# Nanobody designs against a PqqD family protein

The target was a PqqD family protein from Vagococcus.

Target sequence: MTTDDAQFLERVYKLSDNLHYDVAANQVTVYKSQNHWLQKLFRKLHVNIPEETKVMLDEYGSFVFQQIDGKKTVKEIGALLAQEQEEAAVHLYERLIIYLHHLETEENWLILVANPARQEHRSH

Starting nanobody, numbered sequentially along the chain: QVQLQESGGGLVQAGGSLRLSCAASGSLKRVISVTWYRQAPGKQREWVATMKKDESVDYASSVEGRFTLSRDNAKNTVYLQMNSLKPEDTAVYYCNLGLPWAAYWGQGTQVTVSS

Predicted complex (target, then binder):
Amino acid sequence: MTTDDAQFLERVYKLSDNLHYDVAANQVTVYKSQNHWLQKLFRKLHVNIPEETKVMLDEYGSFVFQQIDGKKTVKEIGALLAQEQEEAAVHLYERLIIYLHHLETEENWLILVANPARQEHRSH
Amino acid sequence: QVQLQESGGGLVQAGGSLRLSCAASGSLKRVISVTWYRQAPGKQREWVATMKKDESVDYASSVEGRFTLSRDNAKNTVYLQMNSLKPEDTAVYYCNLGLPWAAYWGQGTQVTVSS
Repeated sequence: MTTDDAQFLERVYKLSDNLHYDVAANQVTVYKSQNHWLQKLFRKLHVNIPEETKVMLDEYGSFVFQQIDGKKTVKEIGALLAQEQEEAAVHLYERLIIYLHHLETEENWLILVANPARQEHRSH
Repeated sequence: QVQLQESGGGLVQAGGSLRLSCAASGSLKRVISVTWYRQAPGKQREWVATMKKDESVDYASSVEGRFTLSRDNAKNTVYLQMNSLKPEDTAVYYCNLGLPWAAYWGQGTQVTVSS
């Protein structure tokens, strides 16, 4: 684990406000939202168009996604995952960091709420 | 955001060839699996081929020797080369990109093989 990884574990994230997803049987599916308004219009007009790209999260991804609440650190989320899924413990924090980094940088699904490294010098 | 776009489908005569493409708007380096599925009208979705992270490929017996799955990371694209096509290969073909804890699905591309 690198120093950058250790700092990543202390971050707190929340989900983006524009995120469209559903949860069924503890599985999260995220839908691409940029055409959401147009798709609703086309369905009202009974035009049959293909759905855009969707992202289906697996059991581990869905659990982690549902723990993102603007309050827990990445490390705390990892600890909860390890309790729920003993098989997930192998390389857990490496996989968690890769997953959340992807959601933040490639999908823009996450908003950084707190970074304890930047909370030095708080007034008292 | 990442999007997938399948392309390369169309109408072809039996014995012909098509190359399907699955282009991603993001990097493929984090992708741990690439899978193609197909679904013919009125049938269940059928597995076709999977490329694993080490780039080894498993094929369904119905397509082995005729189809080749490859990837080009510089273009963020995966390919399904389909040779010696048969009418039984007629289906909508779907690309699936697996990442740790997530999978991306495209909207599909139609392949029609006429006799």

All structures and binding changes described here are a model's predictions rather than measurements.

## 1. Pro100→Thr

Pro100→Thr, in the nanobody's CDR3, was strongly favored by the calculation. Proline had only grazed the target's Tyr99, whereas threonine packed against the target's helical Arg95. Removing the proline ring may also have let the loop settle more comfortably. This design became the baseline.

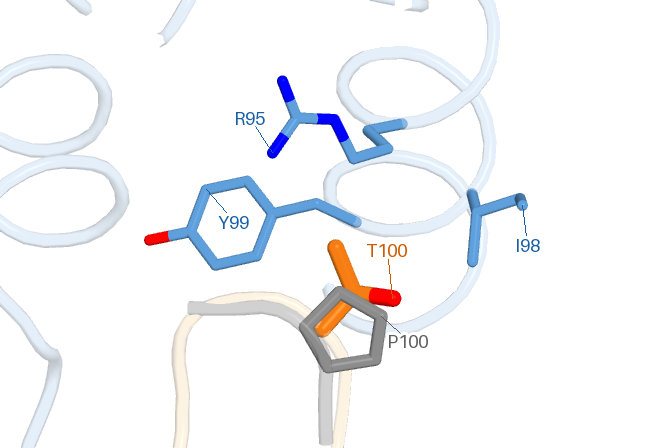
Pro100→Thr near target Arg95, Ile98 and Tyr99, with the old side chain gray, the new one orange and target residues blue. Each close-up shows one of several predicted models, with close polar atoms joined by dashes; the text counts only contacts that most of the models share.

## 2. Arg30→Tyr and Tyr104→Leu

Together, Arg30→Tyr in CDR1 and Tyr104→Leu in CDR3 were computed to be very unfavorable. Arg30 had hydrogen-bonded to target His101 and leaned on His102. Tyr104 had packed against target Val55 and Glu107 while hydrogen-bonding to His102 and Glu107. The variant could not be placed reliably, so neither mutation could be blamed individually.

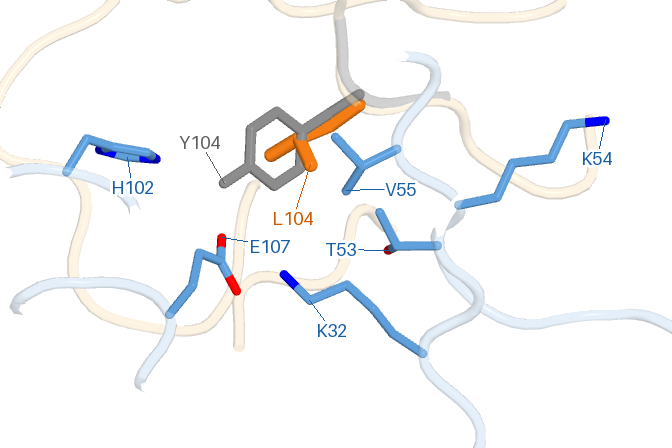
Tyr104→Leu, laid onto the earlier design's pose, near target Val55, His102 and Glu107.

## 3. Thr100→Phe, Trp101→Met and Ala103→Met

The calculation strongly disfavored the CDR3 combination Thr100→Phe, Trp101→Met and Ala103→Met, and gave no dependable pose. In the baseline, Trp101 nestled among target Asp58, Tyr60, Gly61, Val64, Leu81, Arg95, Leu96 and Tyr99. The backbones of Trp101 and Ala103 also bonded to those of target Asp58 and Met56, respectively. Losing the large indole was a plausible cause, though the other mutations could have contributed.

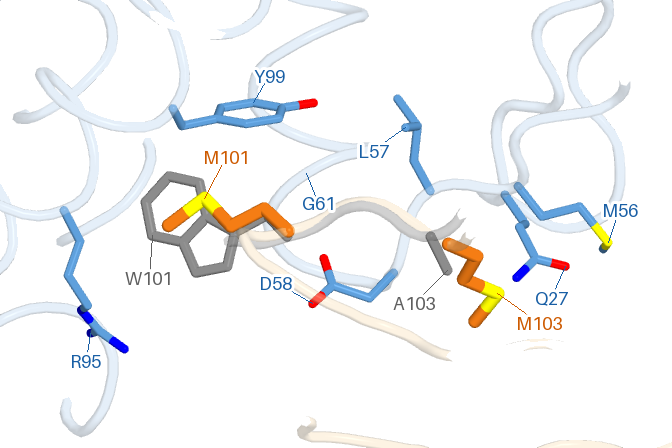
Trp101→Met and Ala103→Met near target Met56, Asp58, Arg95 and Tyr99.

## 4. Ile32→Glu, Gly98→Lys and Ala103→Ser

Ile32→Glu in CDR1, with Gly98→Lys and Ala103→Ser in CDR3, was computed to be favorable. Gly98 had made no persistent contact, but lysine reached target Asp58 to form a salt bridge. Ser103 kept the backbone hydrogen bond to target Met56, and neither residue at binder position 32 touched the target consistently. The new charge pair was the likeliest explanation, although it was not tested alone. All three mutations entered the baseline.

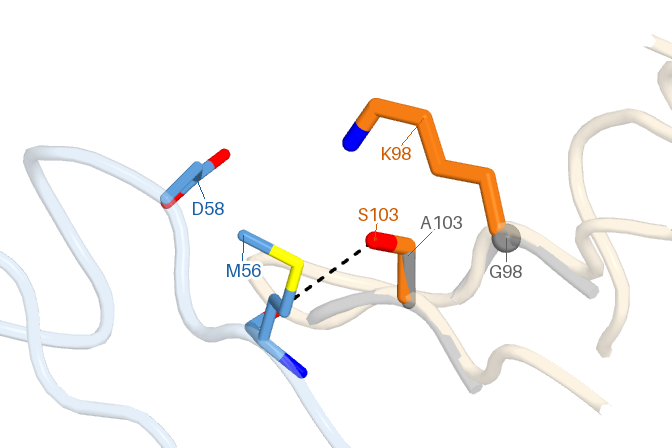
Ala103→Ser and Gly98→Lys near target Met56 and Asp58.

## 5. Tyr104→Lys

On its own, Tyr104→Lys was strongly disfavored by the calculation. Lysine still packed against target Thr53 and Val55 and formed a salt bridge with Glu107. However, the hydrogen bond to target His102 disappeared, as did the contacts of binder Gln1 with target Lys32 and Glu107. A complementary charge apparently could not replace a rigid ring carrying a hydroxyl.

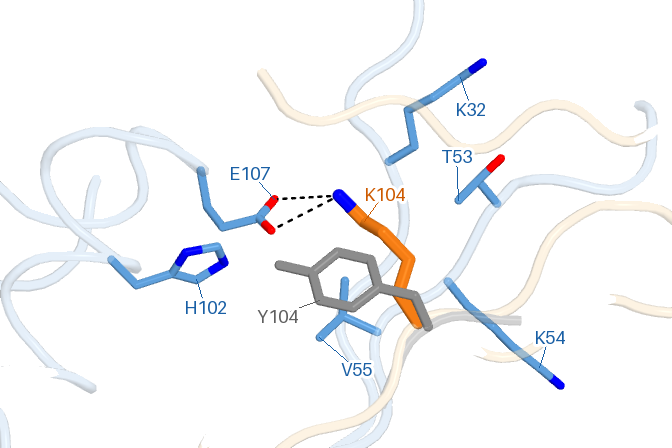
Tyr104→Lys near target Thr53, Val55, His102 and Glu107.

## 6. Trp101→Lys

The single mutation Trp101→Lys was computed to be highly unfavorable, and the model found no convincing pose. Lysine would bring a thin, charged chain into the largely nonpolar pocket around target Val64, Leu81 and Leu96, close to the positive Arg95. Both its shape and its charge probably suited that site poorly.

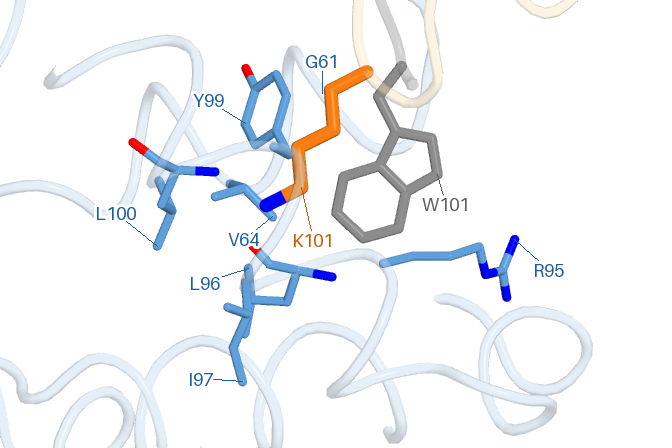
Trp101→Lys, laid onto the earlier design's pose, near target Val64, Arg95, Leu96 and Tyr99.

## 7. Lys98→Tyr and Ala102→Phe

The calculation disfavored Lys98→Tyr paired with Ala102→Phe in CDR3. Tyrosine reduced the salt bridge with target Asp58 to a hydrogen bond. Where alanine had only brushed the target's strand, phenylalanine packed against Val55, Leu57, Tyr99 and His102. Meanwhile, binder Leu99 lost target His102, and binder Val2 lost target Glu107. Either the missing charge or crowding by the new ring could have outweighed the added packing.

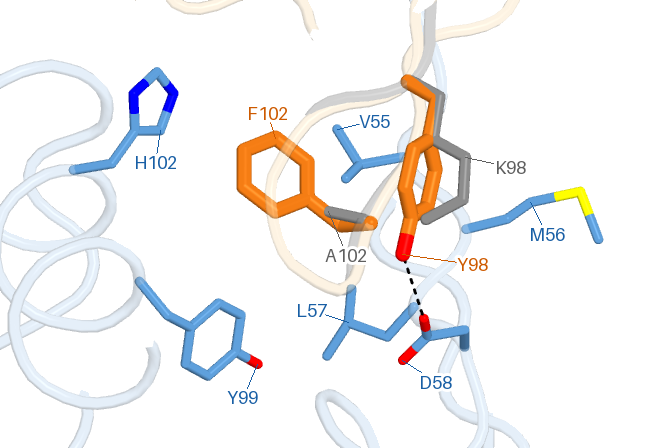
Ala102→Phe and Lys98→Tyr near target Val55, Leu57, Asp58, Tyr99 and His102.

## 8. Val31→Ala, Thr100→His and Ala102→Val

Val31→Ala in CDR1, combined with Thr100→His and Ala102→Val, was computed to be unfavorable. Binder position 31 had no lasting contact either way. His100 packed against target Ile98 instead of Arg95, and Val102 reached target Leu57 and Tyr99. Target Thr53 lost its hydrogen bonds to framework residues Gln3 and Leu4 and its packing with binder Tyr104, suggesting a small shift along the strand.

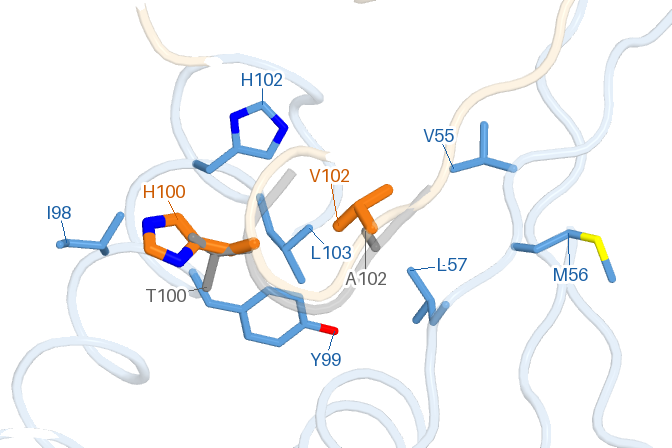
Ala102→Val and Thr100→His near target Leu57, Ile98 and Tyr99.

## 9. Tyr104→Thr

Tyr104→Thr was heavily disfavored by the calculation. Threonine only skimmed target Thr53, Lys54 and Val55, and was evidently too short to bond to His102 or Glu107. The framework also lost its hydrogen bonds to target Thr53 and the packing of Trp105 against target Met56. A new backbone bond between binder Val2 and target Glu106 did not compensate.

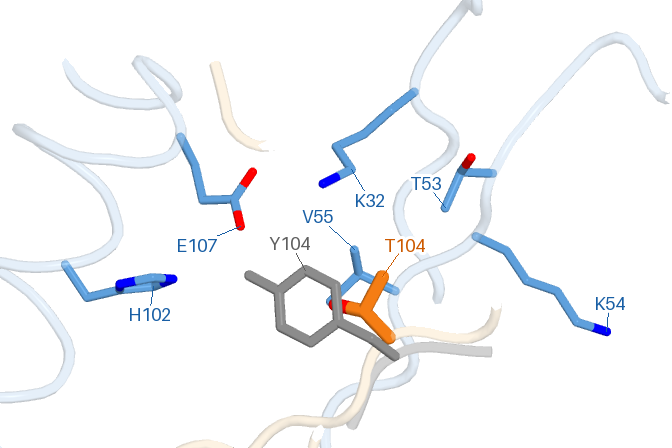
Tyr104→Thr near target Thr53, Val55, His102 and Glu107.

## 10. Leu99→Asp, Thr100→Ile and Ala102→Asn

The CDR3 mutations Leu99→Asp, Thr100→Ile and Ala102→Asn were computed to be unfavorable as a set. Aspartate kept little of leucine's packing against target His102, and Ile100 traded target Arg95 for Ile98 and Tyr99. Asn102 packed against target Val55, Leu57 and Tyr99, hydrogen-bonding to the last. Those gains were perhaps offset by the weaker His102 contact and by lost contacts with target Thr53.

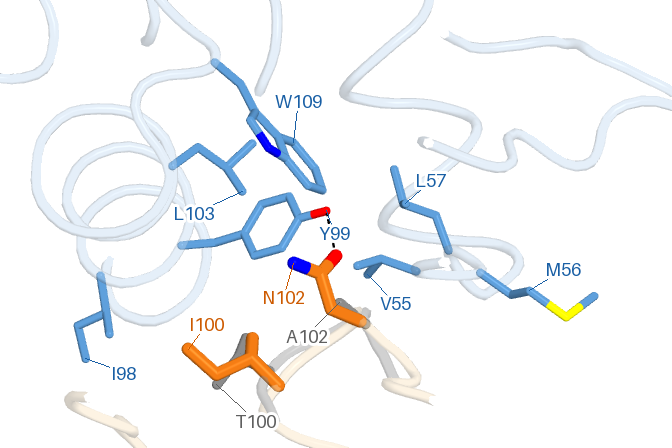
Ala102→Asn and Thr100→Ile near target Val55, Leu57, Ile98 and Tyr99.

## 11. Trp101→Leu

The calculation strongly disfavored Trp101→Leu, which yielded no reliable complex. Leucine preserved the nonpolar character of the position but offered much less surface than an indole. Taken with the lysine result, this suggested that the pocket bounded by target Tyr60, Val64, Leu96 and Tyr99 needed a large, flat side chain as well as a hydrophobic one.

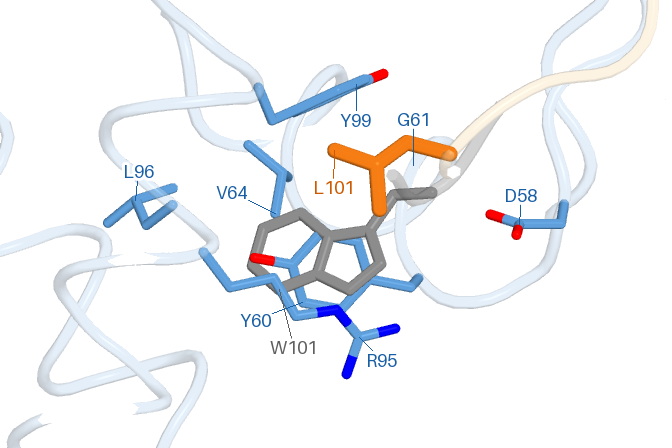
Trp101→Leu near target Tyr60, Val64, Arg95, Leu96 and Tyr99.

## 12. Tyr104→Phe

Tyr104→Phe, which removed just the hydroxyl, was computed to be unfavorable. The ring still lay against target Val55 and Glu107, but the hydrogen bonds to His102 and Glu107 were gone, along with the contacts to Thr53 from the ring and framework. The penalty was milder than with lysine or threonine, implying that ring and hydroxyl each contributed.

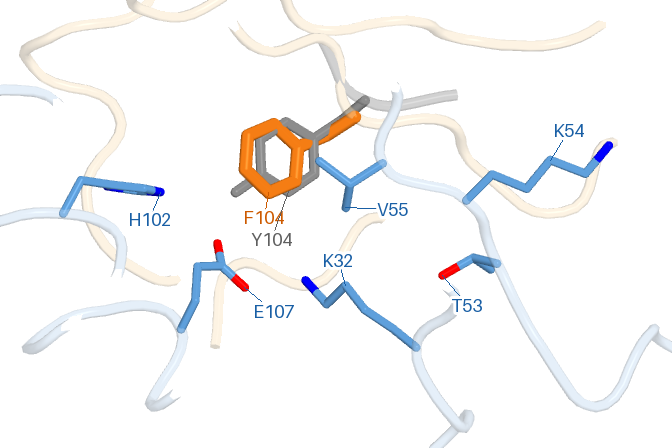
Tyr104→Phe near target Val55, His102 and Glu107.

## 13. Thr100→His

Tested alone, Thr100→His was disfavored by the calculation. Histidine left target Arg95 for Ile98 and His102, while binder Leu99 lost its own contact with His102, possibly displaced by the imidazole. Framework Gln107 gained contacts with target Gln34, Pro50 and Thr53, but Gln3 and Leu4 lost their bonds to Thr53. This mutation may therefore have accounted for much of the setback in design 8.

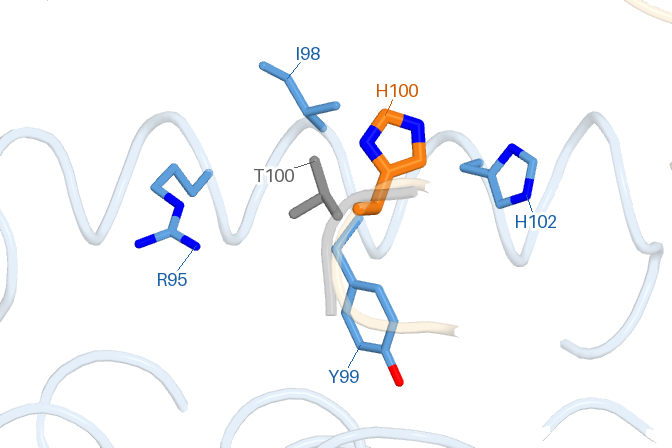
Thr100→His near target Arg95, Ile98 and His102.

## 14. Leu99→Trp, Ser103→Tyr and Tyr104→Asn

Combining Leu99→Trp, Ser103→Tyr and Tyr104→Asn was computed to be very unfavorable. Trp99 still packed against target His102, and Tyr103 retained the backbone bond to target Met56. Asn104, however, made only glancing contacts and neither of tyrosine's hydrogen bonds, and the binder's N-terminus lost bonds to target Thr53 and Glu107. The earlier single mutations made position 104 the leading suspect.

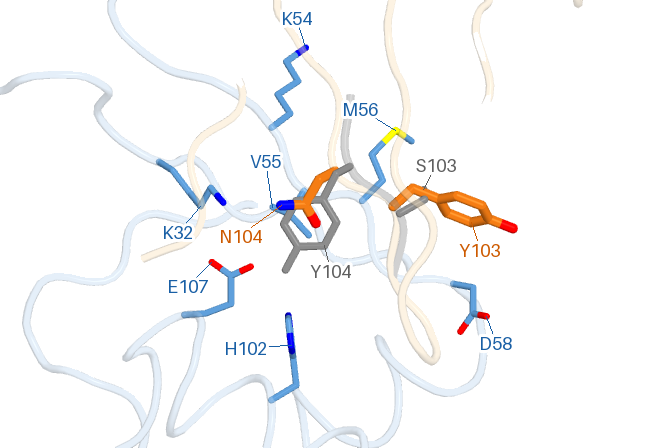
Tyr104→Asn and Ser103→Tyr near target Val55, Met56, His102 and Glu107.

## 15. Leu99→Ala

Leu99→Ala was strongly disfavored by the calculation. Leucine had packed against target His102, whereas alanine held no consistent contact. Binder Leu4 and Tyr104 also let go of target Thr53. The effect was large for so small a contact, so leucine may have helped brace the CDR3 loop as well.

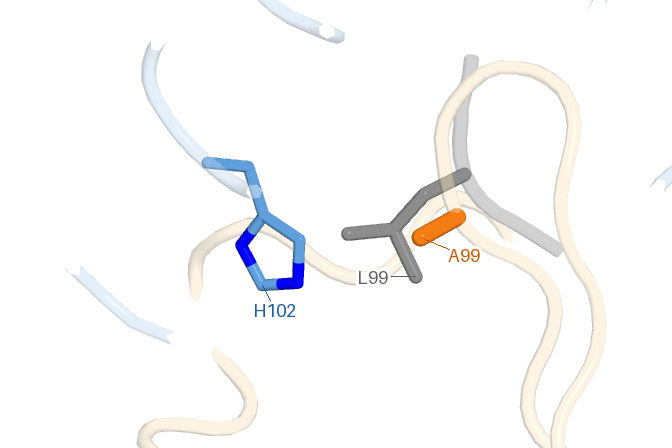
Leu99→Ala near target His102.

## 16. Leu99→His, Thr100→Ile and Tyr104→Leu

Leu99→His, Thr100→Ile and Tyr104→Leu together were computed to be highly unfavorable. His99 maintained packing with target His102, and Ile100 touched target Arg95, Ile98 and Tyr99. Leu104 kept only target Thr53, giving up Val55 and both hydrogen bonds. The loss of tyrosine again offered the simplest explanation, although the three effects were not separated.

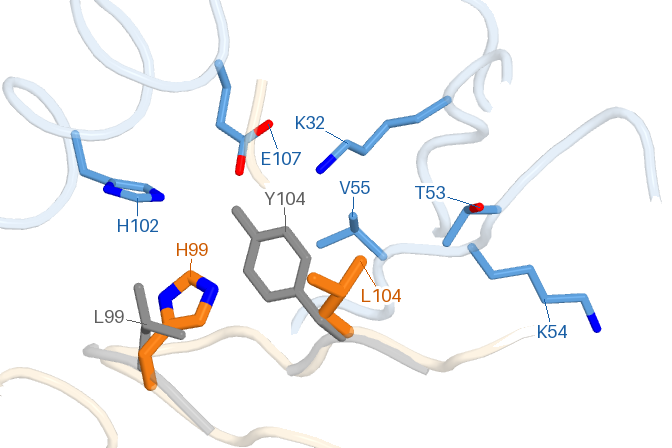
Tyr104→Leu and Leu99→His near target Thr53, Val55, His102 and Glu107.

## 17. Val31→Ala and Ala102→Ile

The calculation favored Val31→Ala together with Ala102→Ile. Binder position 31 again made no persistent contact. Isoleucine turned alanine's faint contacts into packing against target Val55, Leu57, His102 and Trp109, plausibly filling a gap between strand and helix. Binder Gln1 and Val2 gave up some contacts with target Glu107. Ile102 was the likelier source of the gain, though it was never tested alone. Both mutations were kept.

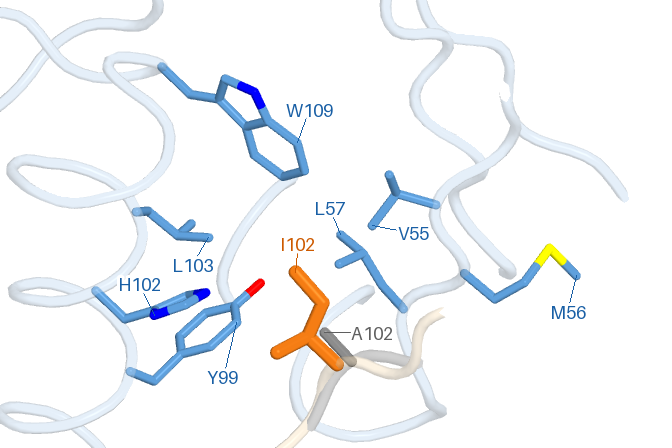
Ala102→Ile near target Val55, Leu57, His102 and Trp109.

## The final design and what the target favors

Design 17 was the best overall and was strongly favored over the start by the calculation. It carried Val31→Ala, Ile32→Glu, Gly98→Lys, Pro100→Thr, Ala102→Ile and Ala103→Ser. In its confidently predicted interface, binder Glu32 formed a salt bridge with target Arg95 that had not been evident on its introduction, and binder Arg30 hydrogen-bonded to target His102.

Final sequence: QVQLQESGGGLVQAGGSLRLSCAASGSLKRAESVTWYRQAPGKQREWVATMKKDESVDYASSVEGRFTLSRDNAKNTVYLQMNSLKPEDTAVYYCNLKLTWISYWGQGTQVTVSS

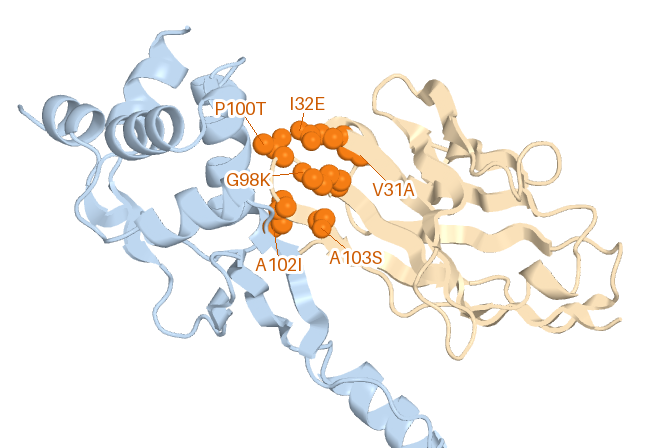
The final complex, with the target pale blue, the nanobody pale orange and side chains that differ from the start as orange spheres.

The predictions favored a CDR3 anchored by two aromatic residues. Trp101 occupied the pocket between the target's helices, and Tyr104 rested its ring on target Val55 while hydrogen-bonding to His102 and Glu107. Backbone bonds from binder positions 101 and 103 to target Asp58 and Met56 aligned the loop with the target's strand.

Around those anchors, the calculation favored leucine at binder position 99, against target His102, and a compact threonine at 100, against target Arg95. Lys98 opposite target Asp58 and a branched, nonpolar Ile102 also belonged to favored designs, though only alongside other mutations.

The predictions argued against replacing either anchor, even with phenylalanine at 104, against trimming Leu99 to alanine, and against proline or histidine at 100. Added contacts were not enough in themselves, since several disfavored designs gained packing at binder position 102 while losing interactions elsewhere.